Interviewer: The target is 4a-hydroxytetrahydrobiopterin dehydratase from Piscirickettsiaceae: MNERWKVKSKPASLEARFEFDNFNNLRSFLDDLAEQADQLEHHPNISFGREHVSVIIYSQADELQEVDYSLAKGMDEAYQRFSNNS

The starting antibody Fv, numbered sequentially along each chain, is: VH: EVQLVESGGGLVQPGGSLRLSCAASGFGYSIPSDNWVRQAPGKGLEWVSYISERGSSTYYADSVKGRFTISRDNAKNSLYLQMNSLRAEDTAVYYCARDVPVSDDTFYTDFILYWGQGTLVTVSS VL: DIVMTQSPLSLPVTPGEPASISCRSSQSLLFAFGIMLLDWYLQKPGQSPQLLIYLASNRLSGVPDRFSGSGSGTDFTLKISRVEAEDVGVYYCMQQIGGHTFGQGTRLEIK

Here is the predicted structure of the unmutated complex.
């Protein structure tokens, strides 16, 4: 899992921040994320500005589940596709 | 207490220059993106300029492009607008306005404008 | 640039009566997750603008429930179910999908 992700407890969650060079790439990332969240039936808590997106993936159980890690991985892959920062 | 306080307004001749400042306080450790918005006497609101959180991206309304420069000093929690080649139509109250997150439940936090009280710029002979 | 067009520009209202303000954008304001990046501001006489409604329909905490926002895509409406004297001022819609652009403003007055 990418080092941007922080594992939290009480409640169990994954947190990350994504940086973007421009709003169009950020918008594309969020559109992709919305589709992924719908497909997994697992919706993260999201905040964003014009150059960043912050996410919290809350576990649906007492501990992190495979779906939490799958969503985090999907976000990392979307970021690689839509970021100019690499 | 959250505050945005504009300063540096005043009377200036056409072709002159003026530098506006906006001091922010009470916003905690997060420094969001910032804007300048102006309102000519008896007129509506006109967005003037935007600067990103780190100052890496700036945007300007066509009416001021090439004459105005937005900048920020995050160590001082301050926003600036350098106004050059001023014209009579630049006469307005200038507001600094900060993009502030509004927390929502489960899907996302959006951002809104938090406004200062404004500073008057008068461009007149 | 995205052009925001408000109507009416002047709105005299008898106290206790409803009021409705229209805002139209030149482009869709639809953003990710089905949200509309449109906000409504009120500028009371002698004051800075203050937020009333964000994301087309969400009332900011402390805003009276007589204010409501609706609409989608390019067409948006702010409604006041029963106008009170304190509601006097200029109402602006603002888009934030491509920068920040304000409508011309609607001046609400008690007649």
């Amino acid at each position: 899992m990418n080092e941007r992700w922080k594992v939290k407890s009480k409640p169990a969650s994954l947190e990350a921040r994504f940086e973007f060079d421009n709003f169009n790439n950020l918008r594309s990332f969020l559109d992709d994320l919305a589709e992924q969240a719908d497909q997994l039936e697992h919706h993260p808590n999201i905040s964003f500005g014009r150059e960043h997106v912050s996410v919290i993936i809350y576990s649906q159980a007492d501990e992190l589940q495979e779906v939490d890690y799958s969503l985090a991985k999907g976000m990392d892959e979307a970021y690689q596709r839509f970021s100019n920062n690499s | 207490e959250v505050q945005l306080v504009e300063s540096g307004g005043g009377l200036v001749q056409p072709g002159g220059s003026l530098r506006l400042s906006c001091a922010a306080s009470g916003f905690g450790y997060s420094i969001p993106s910032d804007n300048w918005v102006r309102q000519a006497p008896g007129k509506g609101l006109e967005w003037v300029s935007y600067i990103s959180e780190r100052g890496s991206s700036t945007y300007y309304a066509d009416s001021v492009k090439g004459r105005f420069t937005i900048s920020r000093d995050n160590a001082k929690n301050s926003l600036y607008l350098q106004m050059n080649s001023l014209r009579a139509e630049d006469t307005a109250v200038y507001y600094c306005a900060r993009d502030v997150p509004v927390s929502d439940d489960t899907f996302y936090t959006d951002f809104i404008l938090y406004w200062g009280q404004g500073t008057l710029v008068t461009v007149s002979s | 640039d995205i052009v925001m067009t408000q109507s009416p520009l002047s709105l005299p209202v008898t106290p206790g009566e409803p009021a409705s303000i229209s805002c139209r954008s030149s482009q869709s304001l639809l953003f990710a997750f089905g949200i509309m990046l449109l906000d409504w501001y009120l500028q009371k006489p002698g004051q800075s603008p203050q937020l009333l409604i964000y994301l087309a329909s969400n009332r900011l905490s402390g805003v009276p429930d007589r204010f409501s926002g609706s609409g989608s895509g390019t067409d948006f409406t702010l409604k006041i179910s029963r106008v009170e004297a304190e509601d006097v001022g200029v109402y602006y819609c603002m888009q934030q999908i491509g920068g920040h652009t304000f409508g011309q403003g609607t001046r609400l007055e008690i007649k």

Where do they meet?

Designer: Heavy CDR3 pairs backbone to backbone with the target strand carrying Ile46 and Phe48. Light CDR1 covers a hydrophobic patch between that strand and the target helix running from Phe23 to Ala37. Heavy CDR2 faces a polar area around target Arg17, Glu51 and His52. The structures are computed, and every effect on binding reflects a prediction model's assessment of the interface rather than a measurement.

Interviewer: What happens with heavy Thr109 to Gly and light Phe31 to His?

Designer: Predicted affinity falls. Originally, heavy Thr109 pairs with the target strand, and light Phe31 nestles against target Phe23, Arg27, Leu30 and Phe48. The mutant cannot be placed reliably. Glycine may loosen the pairing, or polar histidine may suit the patch poorly.

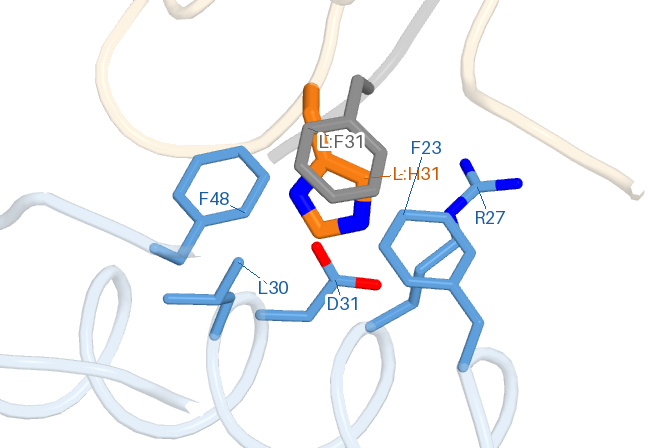
Light Phe31 to His, with the old side chain gray, the new one orange, and target Phe23, Arg27, Leu30 and Phe48 blue. The close-ups each come from a single predicted structure, whose polar contacts are dashed; some don't hold up in repeat predictions, and the text doesn't count them.

Interviewer: And heavy Ser52 to Phe with heavy Tyr108 to Glu?

Designer: This mutant ranks worse than the start, where heavy Ser52 hydrogen-bonds to target Glu51 and heavy Tyr108 rests on target Ile46. Its pose is uncertain, so crowding by phenylalanine and a charge beside isoleucine are only possible causes.

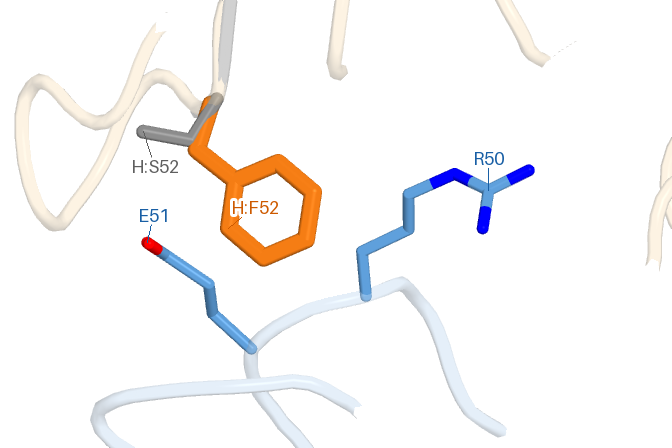
Heavy Ser52 to Phe, overlaid on the earlier pose, beside target Arg50 and Glu51.

Interviewer: What about heavy Ser57 to Gly and light Phe33 to Met?

Designer: The pair is predicted to be harmless, without helping. Methionine keeps the ring's contacts with target Leu30, Ala34 and Ile46, loses target Leu33, and adds a backbone hydrogen bond to target Asp31. Heavy positions 52 and 57 both lose their hydrogen bonds to target Glu51, suggesting those are dispensable.

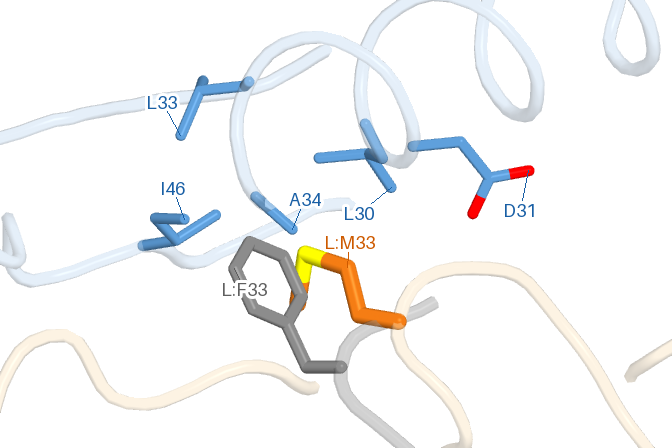
Light Phe33 to Met among target Leu30, Asp31, Leu33, Ala34 and Ile46.

Interviewer: How about heavy Asp104 to Lys and heavy Tyr108 to Lys?

Designer: Predicted affinity holds level. Neither residue at heavy 104 engages the target steadily. Heavy Lys108 trades packing on target Ile46 for packing on Ser47, and takes over the backbone bond to Ile46 from heavy Phe107. The strand pairing apparently survives without the tyrosine ring.

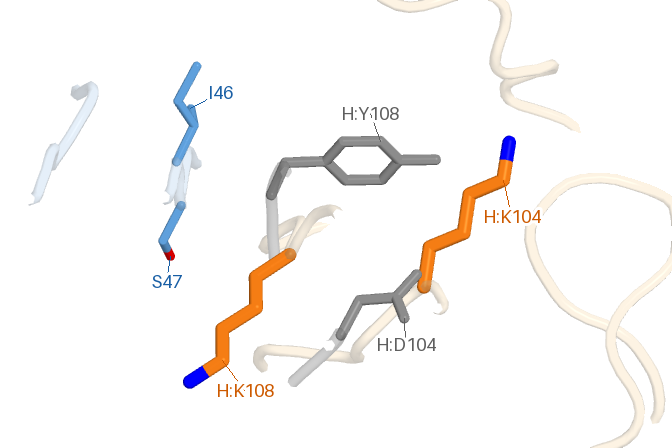
Heavy Tyr108 to Lys and Asp104 to Lys, with target Ile46 and Ser47.

Interviewer: Heavy Ser57 to Asp with light Leu30 to Val?

Designer: It ranks about the same. Heavy 57 leaves target Glu51 for target Asn22 and the Phe23 backbone, and heavy Arg54 gains hydrogen bonds nearby. Light 30 loses its backbone bond to target Arg27, so the changes may cancel.

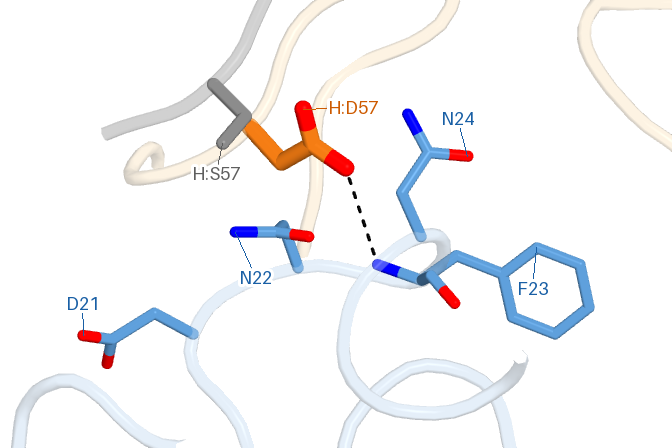
Heavy Ser57 to Asp, with the old binder overlaid on the new pose, near target Asn22 and Phe23.

Interviewer: What of heavy Ser52 to Lys and heavy Thr109 to Ser?

Designer: That is a predicted loss, so the start remains the current lead. No dependable pose emerges. Lysine might be too long for serine's place beside target Glu51, despite the favorable charge. Alternatively, heavy 109 may need threonine's branching, which favors strands, to lie along target Ile46 to Phe48.

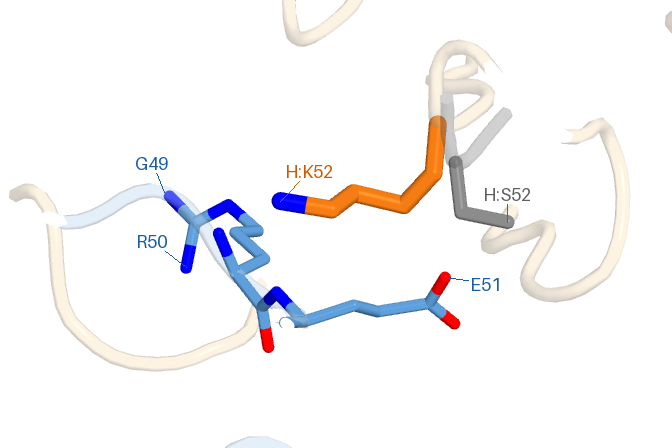
Heavy Ser52 to Lys, overlaid on the earlier pose, near target Gly49, Arg50 and Glu51.

Interviewer: And light Ala32 to Pro?

Designer: Predicted affinity rises sharply, and this becomes the current lead. Alanine touches only target Leu30, while proline also reaches Arg27 and Asp31 on the same helix. Its ring probably fills the space better and may stiffen light CDR1 in a suitable shape.

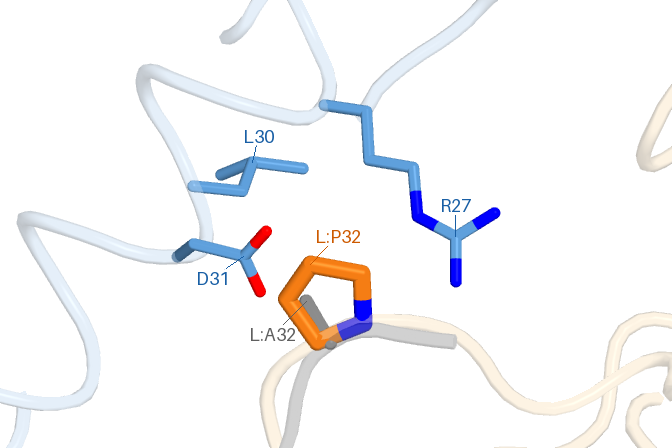
Light Ala32 to Pro against target Arg27, Leu30 and Asp31.

Interviewer: What do heavy Tyr108 to His and light Phe33 to Tyr do?

Designer: Predicted affinity is far lower than the current lead's. Histidine stays against target Ser47 and adds backbone bonds to the strand. Light Tyr33 keeps target Ala34 and Ile46 but loses target Leu30 and Leu33. A hydroxyl may be unwelcome among those leucines, though the two mutations aren't separated.

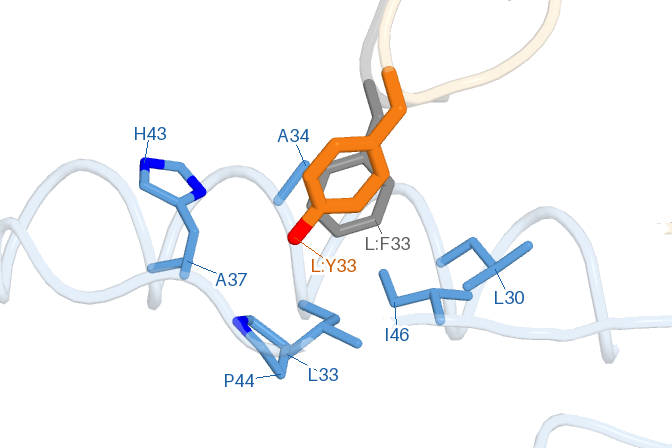
Light Phe33 to Tyr among target Leu30, Leu33, Ala34 and Ile46.

Interviewer: Light Ile35 to Leu with light Gly99 to Leu?

Designer: This mutant ranks better, and both mutations carry forward. Light 35 lies against target Phe48 either way. Light Leu99 packs against target Arg50, which glycine only grazes, and heavy Asp110 now meets target Phe48, although heavy Phe107 eases off target Ile46. Added nonpolar contact may explain the result.

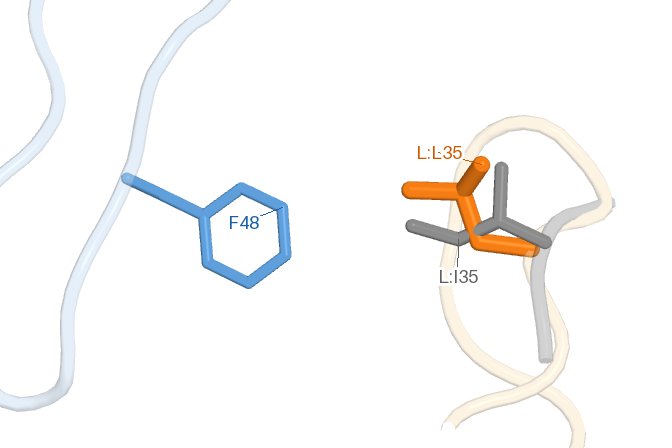
Light Ile35 to Leu beside target Phe48.

Interviewer: How does light Ile97 to Leu fare?

Designer: Predicted affinity hardly moves, and the current lead stays. Isoleucine only skims target Phe23, Arg27 and Arg50. Leucine makes a backbone hydrogen bond to that Arg50, with no evident benefit.

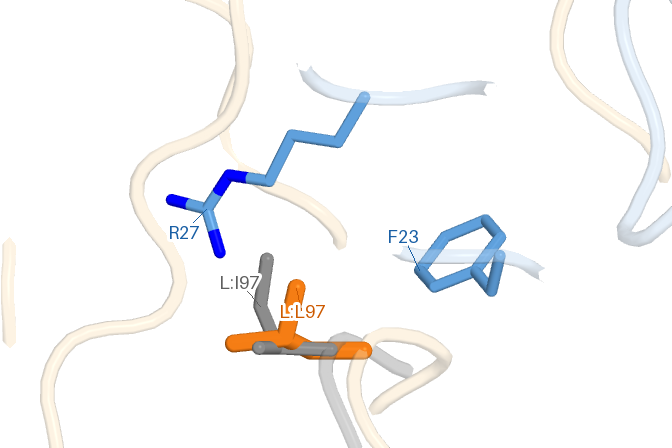
Light Ile97 to Leu near target Phe23 and Arg27.

Interviewer: And heavy Ser30 to Asp with heavy Phe107 to Val?

Designer: Together they are predicted to be helpful, and both join the current lead. Heavy 30 has no stable target contact before or after. Heavy Phe107 just brushes target Ile46, whereas valine pairs with its backbone, and heavy Glu53 regains a hydrogen bond to target His52. Valine's preference for strands is a plausible cause, but its effect isn't isolated.

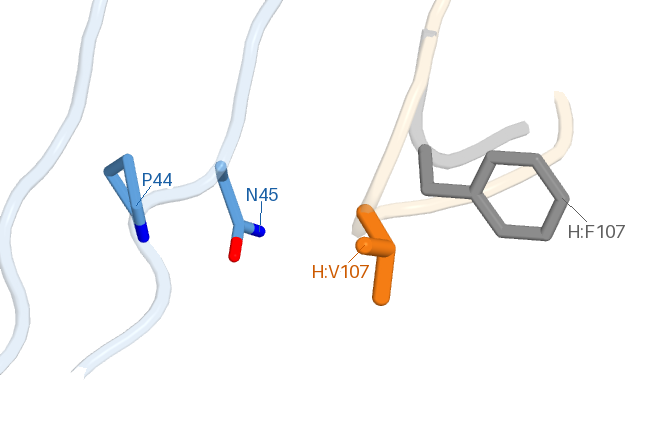
Heavy Phe107 to Val beside target Pro44 and Asn45.

Interviewer: What about heavy Ser52 to Glu and light Pro32 to Ile?

Designer: They bring a large predicted loss, with no trustworthy pose. The proline that fits against target Arg27, Leu30 and Asp31 is gone, and a larger, negative side chain replaces the serine beside target Glu51. Either could be responsible.

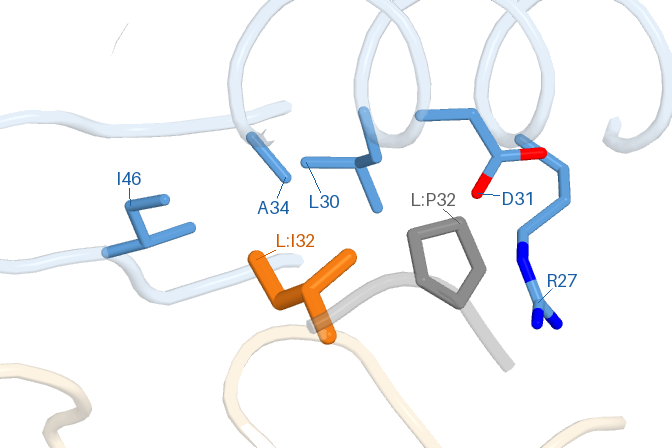
Light Pro32 to Ile with target Arg27, Leu30 and Asp31.

Interviewer: What does light Ile97 to Leu do in the current lead?

Designer: It again ranks about level and isn't kept. Here both side chains sit at the fringe of target Phe23, Arg27 and Arg50.

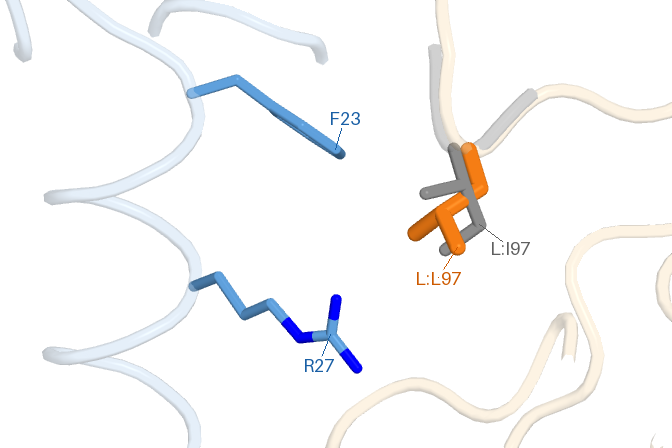
Light Ile97 to Leu alongside target Phe23 and Arg27.

Interviewer: And light Ile97 to Leu combined with heavy Phe111 to Ile?

Designer: Predicted affinity is essentially unchanged, so neither is adopted. Heavy Phe111 covers target Phe48, Gly49 and Arg50, while isoleucine makes no lasting contact, and heavy Val107 and Glu53 lose hydrogen bonds. New ones may compensate: heavy Ser57 to target Glu51, heavy Thr106 to target Pro44, and light Leu97 to target Arg50.

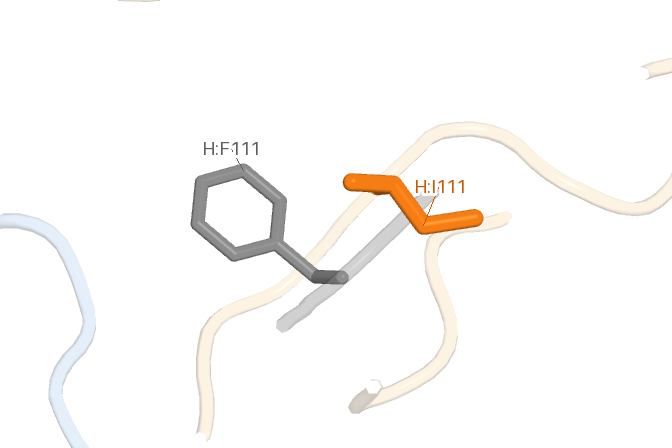
Heavy Phe111 to Ile, with the old binder overlaid on the new pose and no target residue near enough to draw.

Interviewer: Heavy Ser52 to Gly with heavy Thr106 to Asn?

Designer: Predicted affinity is higher, making this the current lead. Before and after, heavy 52 only grazes target Glu51, and heavy 106 target Asn45. Heavy Thr109 switches from packing on target Ser47 to hydrogen-bonding with it, but the mutated residues' own contacts don't explain the result.

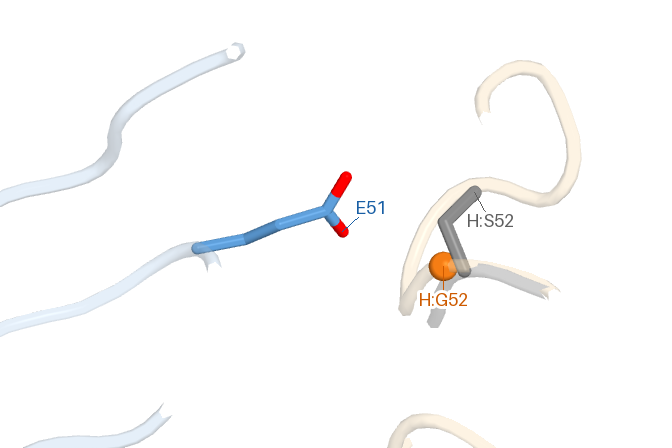
Heavy Ser52 to Gly beside target Glu51.

Interviewer: And heavy Glu53 to Asp?

Designer: That mutation is predicted to be harmful. Glutamate forms a salt bridge with target Arg17 and a hydrogen bond to target His52. Aspartate loses both, presumably because it is a carbon shorter, yet stays near the like charges of target Glu19 and Glu51.

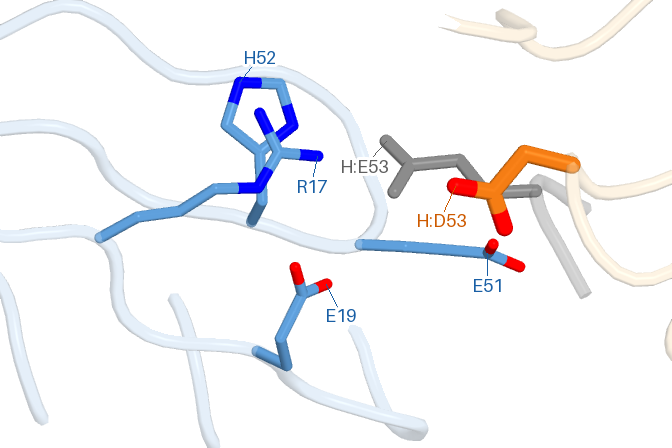
Heavy Glu53 to Asp among target Arg17, Glu19, Glu51 and His52.

Interviewer: Which design is best overall?

Designer: The current lead, which ranks far better than the start. It carries light Pro32, Leu35 and Leu99, with heavy Asp30, Gly52, Asn106 and Val107: VH: EVQLVESGGGLVQPGGSLRLSCAASGFGYDIPSDNWVRQAPGKGLEWVSYIGERGSSTYYADSVKGRFTISRDNAKNSLYLQMNSLRAEDTAVYYCARDVPVSDDNVYTDFILYWGQGTLVTVSS VL: DIVMTQSPLSLPVTPGEPASISCRSSQSLLFPFGLMLLDWYLQKPGQSPQLLIYLASNRLSGVPDRFSGSGSGTDFTLKISRVEAEDVGVYYCMQQIGLHTFGQGTRLEIK

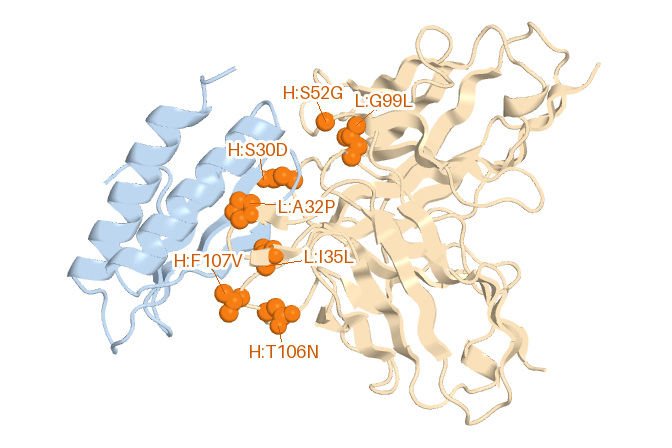
The final complex, with the target pale blue, the binder pale orange and the mutated side chains as orange spheres.

Interviewer: So what does this target want from a binder?

Designer: The predictions favor a nonpolar light CDR1 against the target helix, with Phe31, Phe or Met at 33, and above all Pro32. Along the target strand they favor backbone pairing through the branched heavy Val107 and Thr109. Heavy 53 needs glutamate's reach to target Arg17, and leucines at light 35 and 99 are favored as a pair against target Phe48 and Arg50. Heavy 57, 104 and 111 and light 97 appear more tolerant.

They disfavor shortening heavy Glu53. On the weaker evidence of paired mutations, they also disfavor large residues at heavy 52, polar rings at light 31 or 33, and replacing heavy Thr109 or light Pro32.